# Designing a nanobody against a CdiI immunity protein

The target is a CdiI immunity protein domain-containing protein from Kitasatospora: MGWTAWDIPGWHDDPRLREFYKNAFHPELIDDIGVYRAEARAEDDHAARLRVSLDYLLERRPASVKEWWSLTRYSFRSEDELYAYLQELHDHFYGGRAEAPIAP

The starting nanobody, numbered sequentially like the target, is: QVQLVESGGGLVQAGGSLRLSCAASRSTLSEYSVGWYRQAPGKQRELVADIFSKGRTAYADSVKGRFTIARDNAKNTAYLQMNSLKPEDTAVYYCNAIRFRSGVEELWGQGTQVTVSS

Co-folded model of the target and the binder:
């Protein structure tokens, strides 16, 4: 059985988390992904779940590029490219990266 | 209130072909990115083909070279041409359309069964 978005911590409990992953990475929106930084840094349960979910993805690297494309419609060339992008996004949301990452 | 209506499914022998259609009744499909998903019993739903509103297409490796997604904007319809069908293509096929205007506007069809016998 392959990976599915339903394995993401908080997926079932948080419709805004589902919307983030399904929509923010879509090819028509991904250049604007930086608008989600305020949401990611808010002091609420959604922001906490978003951080836990992104940490999970980076720690476990569970999605193949095919599974990621199925969820988001964005086609990365490799898992390394996908997870490098997600790491840069994490750095933008929570670390010292000033600018949102540019999707490859 | 019908969003998308799939048709063209059925029973076919391995090696055969089917063409699935996805018609929209109340939406202008050319403004949407359209995808075909499939789900076999006991398996997770997977995207097999998509076509962006601007015409770019992508395919899962498992169907590349055998399936073709297309749209006919004059008929407000998207198609999935499925050639060289294999038993592992057996699934319910769902049409999905999504557009980002005043928020997310997502439409789904009801699904159409494709069964490929060996």

All structures and binding effects here come from computation, with nothing measured experimentally.

## Trial 1

What happens when the binder changes from A to Y at position 58 and F to Y at position 100? Predicted binding is about the same, so the starting design remains the parent sequence. Y58 rests against target W69, as alanine does. In a shifted pose, Y100 gains a hydrogen bond to target H26 but loses phenylalanine's contacts with N23 and L29, perhaps an even trade.

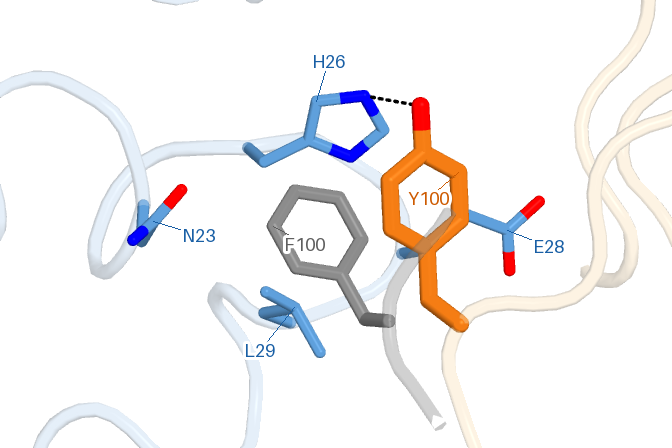
F to Y at position 100 near target N23, H26, E28 and L29, with the old side chain gray, the new one orange and target residues blue. In every panel, a dashed line is a polar contact in that particular model; a bond that most other predictions lack is treated as absent in the text.

## Trial 2

How does the binder take F to D at position 52 with Y to M at position 59? The calculation strongly disfavors the pair and finds no reliable binding arrangement. F52 covers target P27, so aspartate may replace a nonpolar contact with repulsion from neighboring E28. Binder Y59 only grazes target W69, but its mutation could also contribute.

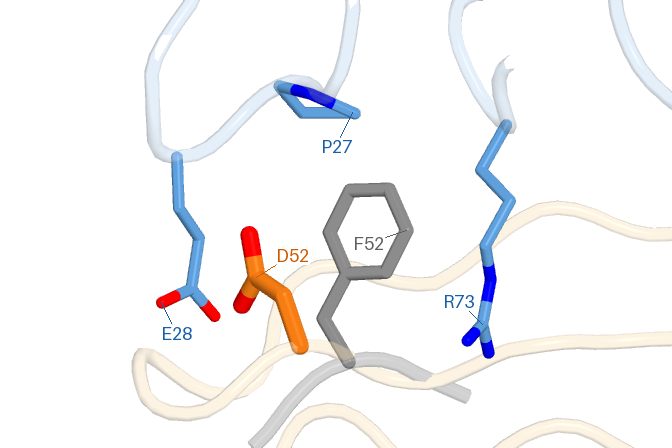
F to D at position 52, with target P27, E28 and R73.

## Trial 3

What about S to T at position 33 and A to W at position 58? The predicted effect is strongly negative, and the binder's placement becomes uncertain. In the parent sequence, S33 hydrogen-bonds to target E28 and A58 touches target W69. Both replacements add bulk, so either might crowd the interface.

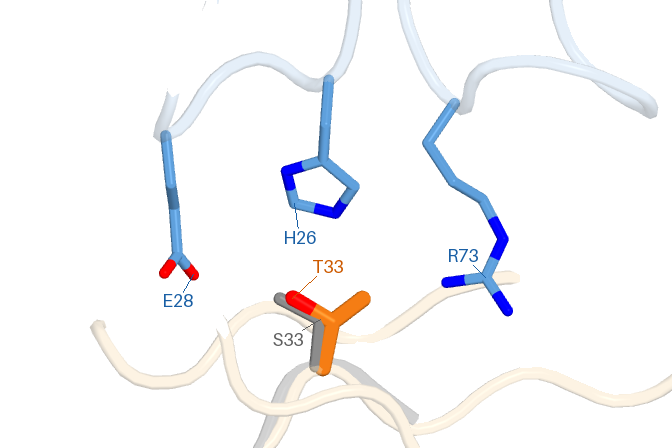
S to T at position 33, overlaid on the earlier pose, with target H26, E28 and R73.

## Trial 4

Do S to Y at position 33 and S to Y at position 53 suit the target? This variant is predicted to bind far worse, with no dependable docking. Both serines lie by target E28, and S33 hydrogen-bonds to it. Tyrosine also has a hydroxyl, but its ring may hold that group too far out.

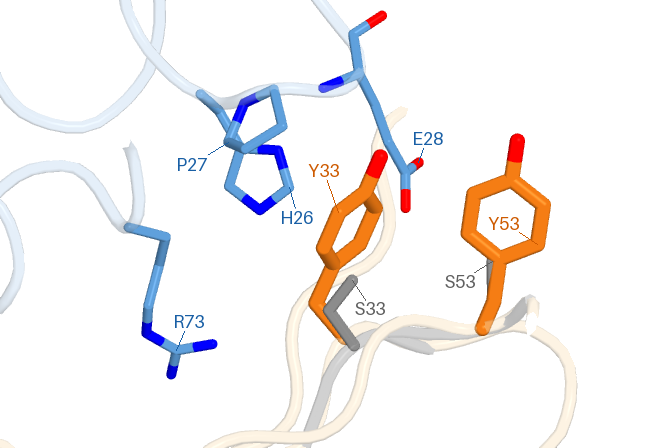
S to Y at positions 33 and 53, overlaid on the earlier pose, with target H26, P27, E28 and R73.

## Trial 5

What follows from F to L at position 52 and I to Y at position 98? The calculation favors this variant, which becomes the parent sequence. L52 keeps the nonpolar contact with target P27, while Y98 skims target K22 instead of N23, H26 and R73. Binder L47 loses a backbone hydrogen bond to target S70, so the contacts do not explain the gain.

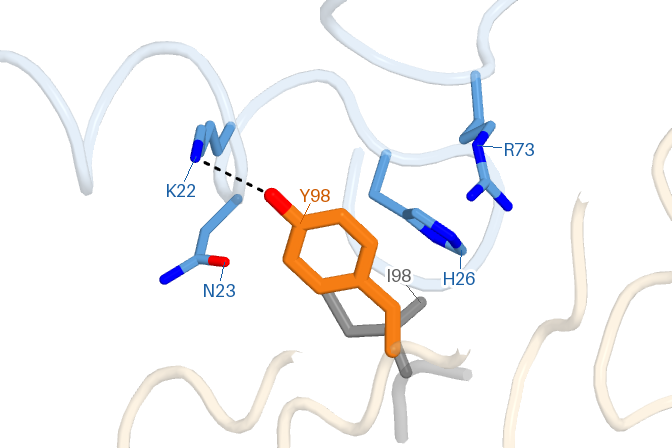
I to Y at position 98, with target K22, N23, H26 and R73.

## Trial 6

How do S to T at position 53 and A to M at position 58 fare? The predicted effect is neutral, and neither is kept. T53 preserves the hydrogen bonds that serine now makes to target E28 and adds some packing. M58 meets target W69, as alanine does. Both seem tolerated.

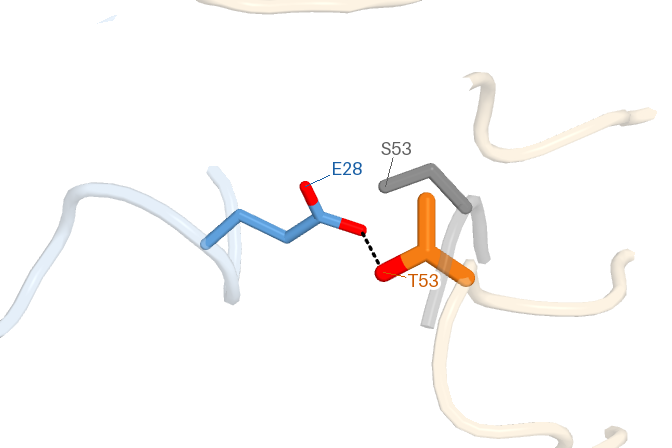
S to T at position 53, with target E28.

## Trial 7

What if we combine S to G at position 33, L to I at position 52 and Y to R at position 98? The trio is predicted to bind worse. G33 loses the hydrogen bond to target E28, and I52 loses the contact with target P27. R98 hydrogen-bonds to the backbone of target L71 but brings positive charge close to K22 and R73. Any of these could be costly.

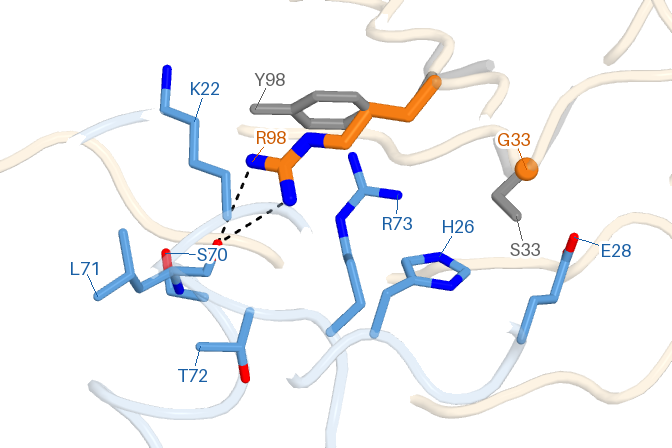
Y to R at position 98 and S to G at position 33, with target K22, H26, E28, L71 and R73.

## Trial 8

Where do A to Y at position 58 and F to L at position 100 lead? The predicted effect is sharply negative. Yet Y58 adds target S75 to its W69 contact, and L100 adds target N23 to H26 and L29, so the contacts offer no explanation. Y58 appears in the neutral trial 1, which tentatively points to the lost aromatic ring at position 100.

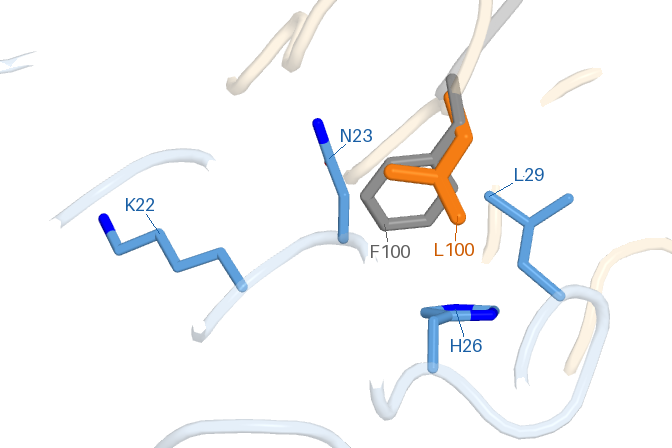
F to L at position 100, with target K22, N23, H26 and L29.

## Trial 9

What comes of L to F at position 52 with S to T at position 53? The calculation disfavors them. F52 still touches target P27, and T53 keeps the hydrogen bonds to target E28. Since T53 seems harmless in trial 6, leucine probably fits position 52 better than phenylalanine.

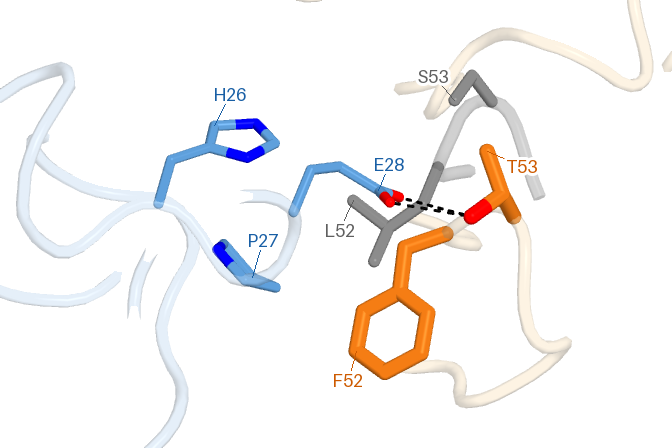
L to F at position 52 and S to T at position 53, with target H26, P27 and E28.

## Trial 10

How does the design respond to L to M at position 52, Y to N at position 59 and G to R at position 103? It is predicted to bind worse. The mutated positions change little: M52 touches target P27, N59 grazes target W69, and R103 finds no stable partner. Elsewhere, binder E46 loses its salt bridge to target K66, which may contribute.

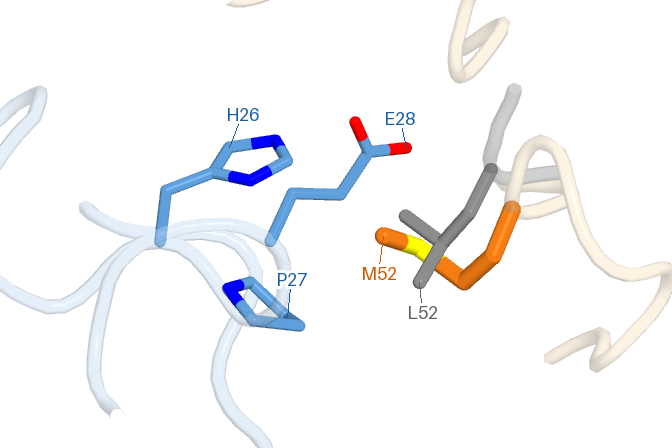
L to M at position 52, with target H26, P27 and E28.

## Trial 11

What do Y to W at position 59 and Y to S at position 98 bring? A large negative effect is predicted. Both positions touch the target only lightly before and after, and binder V34 even gains a backbone hydrogen bond to target R73. The cause is unclear, though these side chains might support the binder's own shape.

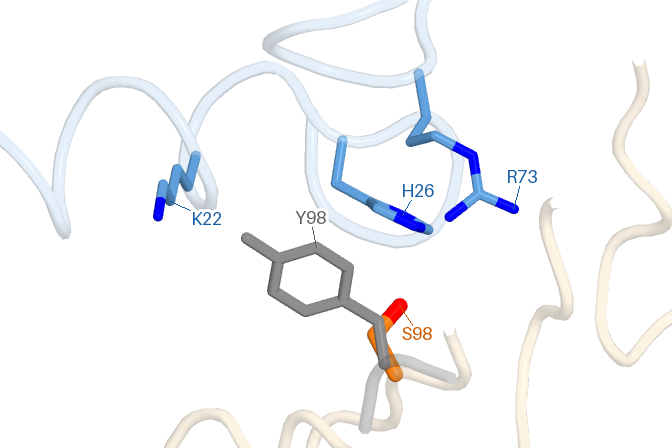
Y to S at position 98, with target K22, H26 and R73.

## Trial 12

What happens with D to L at position 50 and A to M at position 58? The predicted effect is positive, and both enter the parent sequence. L50 gives up aspartate's hydrogen bond to target W69 and salt bridge to R73 but still nestles against both. M58 now spans target P27 and W69, and binder L47 regains its bond to target S70.

Burying a charge costs favorable interactions with water, so this patch may prefer nonpolar cover. Given M58's neutral showing in trial 6, L50 or the pairing probably matters.

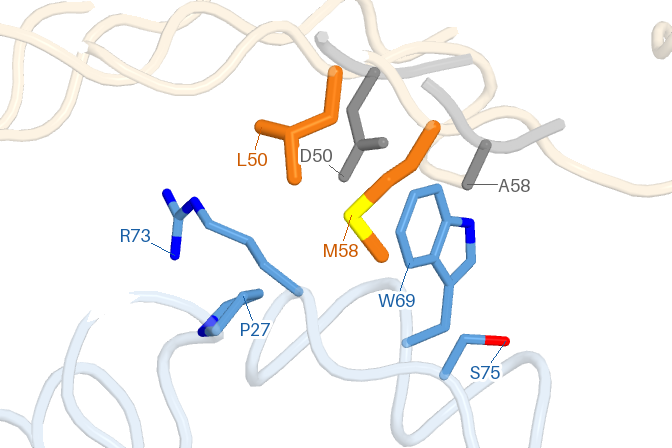
D to L at position 50 and A to M at position 58, with target P27, W69, R73 and S75.

## Trial 13

How do S to H at position 53 and F to H at position 100 compare? They are strongly disfavored by the calculation. H53 loses serine's side-chain hydrogen bond to target E28. Of phenylalanine's contacts with target H26, E28 and L29, H100 keeps only L29, perhaps because its ring is smaller and more polar. Binder R101 also loses a salt bridge to target E28.

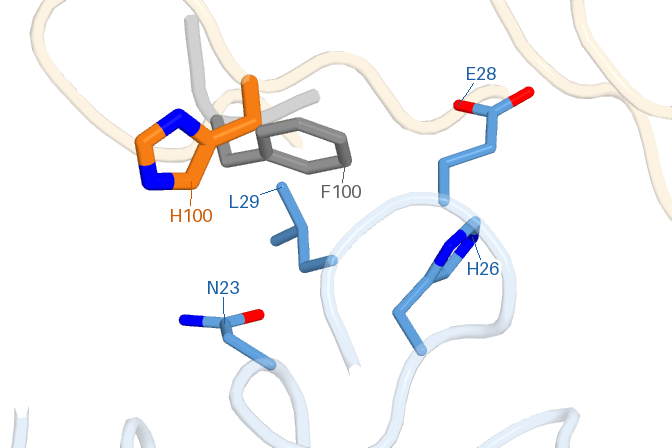
F to H at position 100, with target N23, H26, E28 and L29.

## Trial 14

What about V to I at position 34, S to T at position 53 and Y to I at position 98? This variant is predicted to bind better and becomes the parent sequence. Position 34 stays clear of the target, while T53 adds packing against target E28. I98 surrenders the closer contacts tyrosine now makes, including a hydrogen bond to target N23, possibly making room for binder F100 to reach that residue. Binder Y37 trades its contacts with target S70 for a hydrogen bond to R73. No single mutation can take the credit.

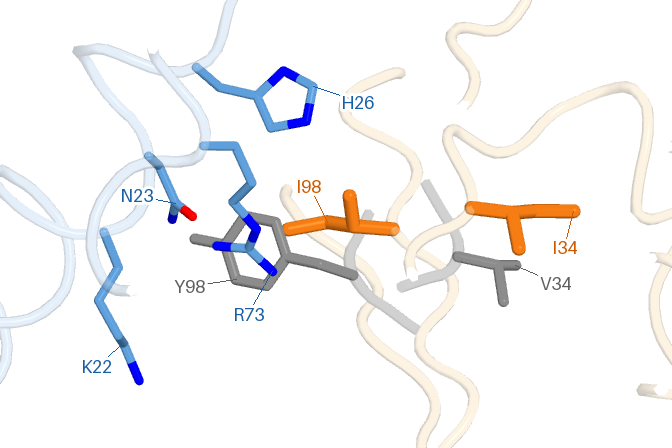
Y to I at position 98 and V to I at position 34, with target K22, N23, H26 and R73.

## Trial 15

What results from L to H at position 52 and Y to W at position 59? Predicted binding is much worse, with no trustworthy complex. L52 lies against target P27 and E28, where a polar ring may fit poorly. W59 also features in the steep decline of trial 11, so either mutation is suspect.

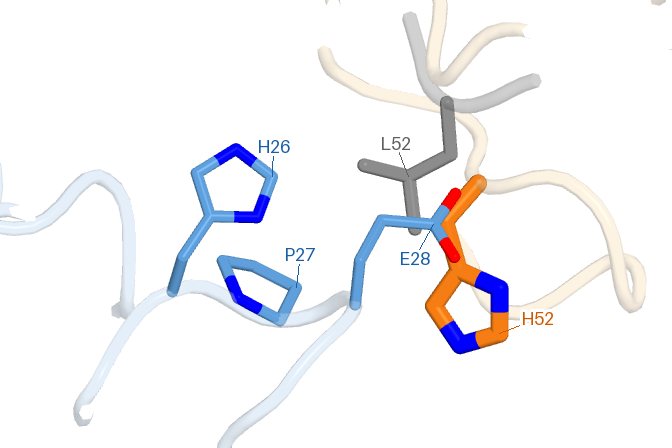
L to H at position 52, with target H26, P27 and E28.

## Trial 16

What do Y to F at position 59 and I to G at position 98 do? The predicted effect is strongly negative. The binder shifts, losing the hydrogen bonds from S33 to target H26 and from Y37 to target R73, along with L50's contact with target W69. Both mutated positions start with only faint contacts, so the effect may be indirect, with glycine perhaps loosening CDR3.

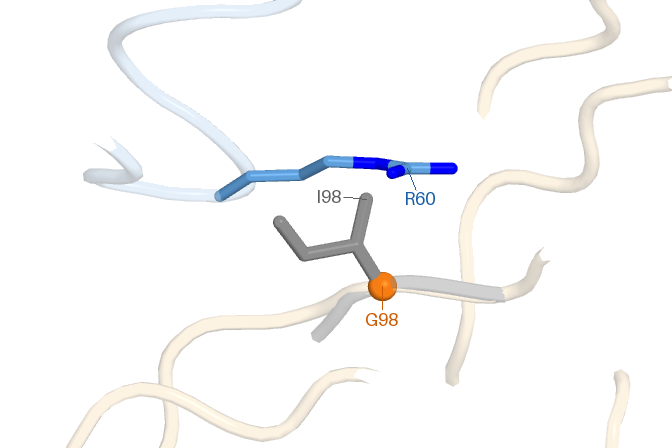
I to G at position 98, with the old binder overlaid on the new pose, near target R60.

## Trial 17

How does the binder handle F to N at position 100 and E to D at position 106? The calculation heavily disfavors the pair and cannot place the binder reliably. Asparagine lacks the broad ring that F100 lays against target N23, H26, E28 and L29. Aspartate may be too short to keep E106's salt bridge to target R73.

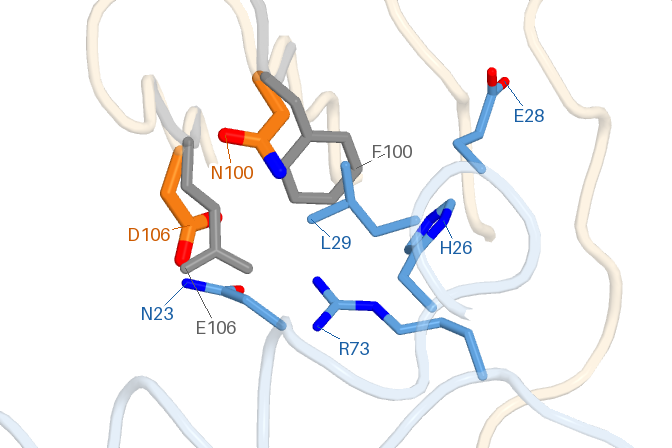
F to N at position 100 and E to D at position 106, overlaid on the earlier pose, with target N23, H26, E28, L29 and R73.

## What this target wants

The best design comes from trial 14 and is predicted to bind far better than the start, with a confidently modelled interface. It carries the new residues I34, L50, L52, T53 and M58, while position 98 is back to isoleucine.

Its sequence is: QVQLVESGGGLVQAGGSLRLSCAASRSTLSEYSIGWYRQAPGKQRELVALILTKGRTMYADSVKGRFTIARDNAKNTAYLQMNSLKPEDTAVYYCNAIRFRSGVEELWGQGTQVTVSS

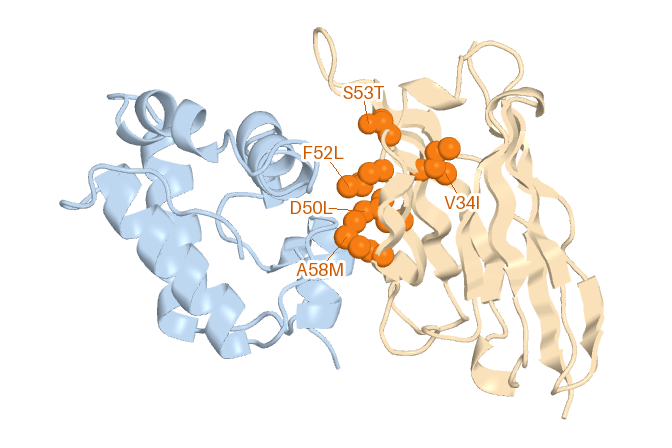
The final complex, with the target pale blue, the binder pale orange and side chains that differ from the start as orange spheres.

The predictions favor nonpolar cover for target P27, W69 and R73, supplied by binder L47, L50, L52 and M58. They also favor a large aromatic ring at binder position 100 against target H26 and its neighbors, and small hydroxyl side chains at positions 33 and 53 for hydrogen bonds to target H26 and E28. Polar partners complete the modelled interface: binder Y37, N96 and E106 engage target R73, E46 pairs with target K66, and Q44 bonds to the backbone of target W3.

Because the mutations come in groups, the cautions are inferences. The predictions argue against large rings at binder positions 33 and 53, polar residues at 52, smaller residues at 100, and tiny or positively charged ones at 98. Every variant that replaces binder Y59 is also disfavored, even though that residue hardly reaches the target.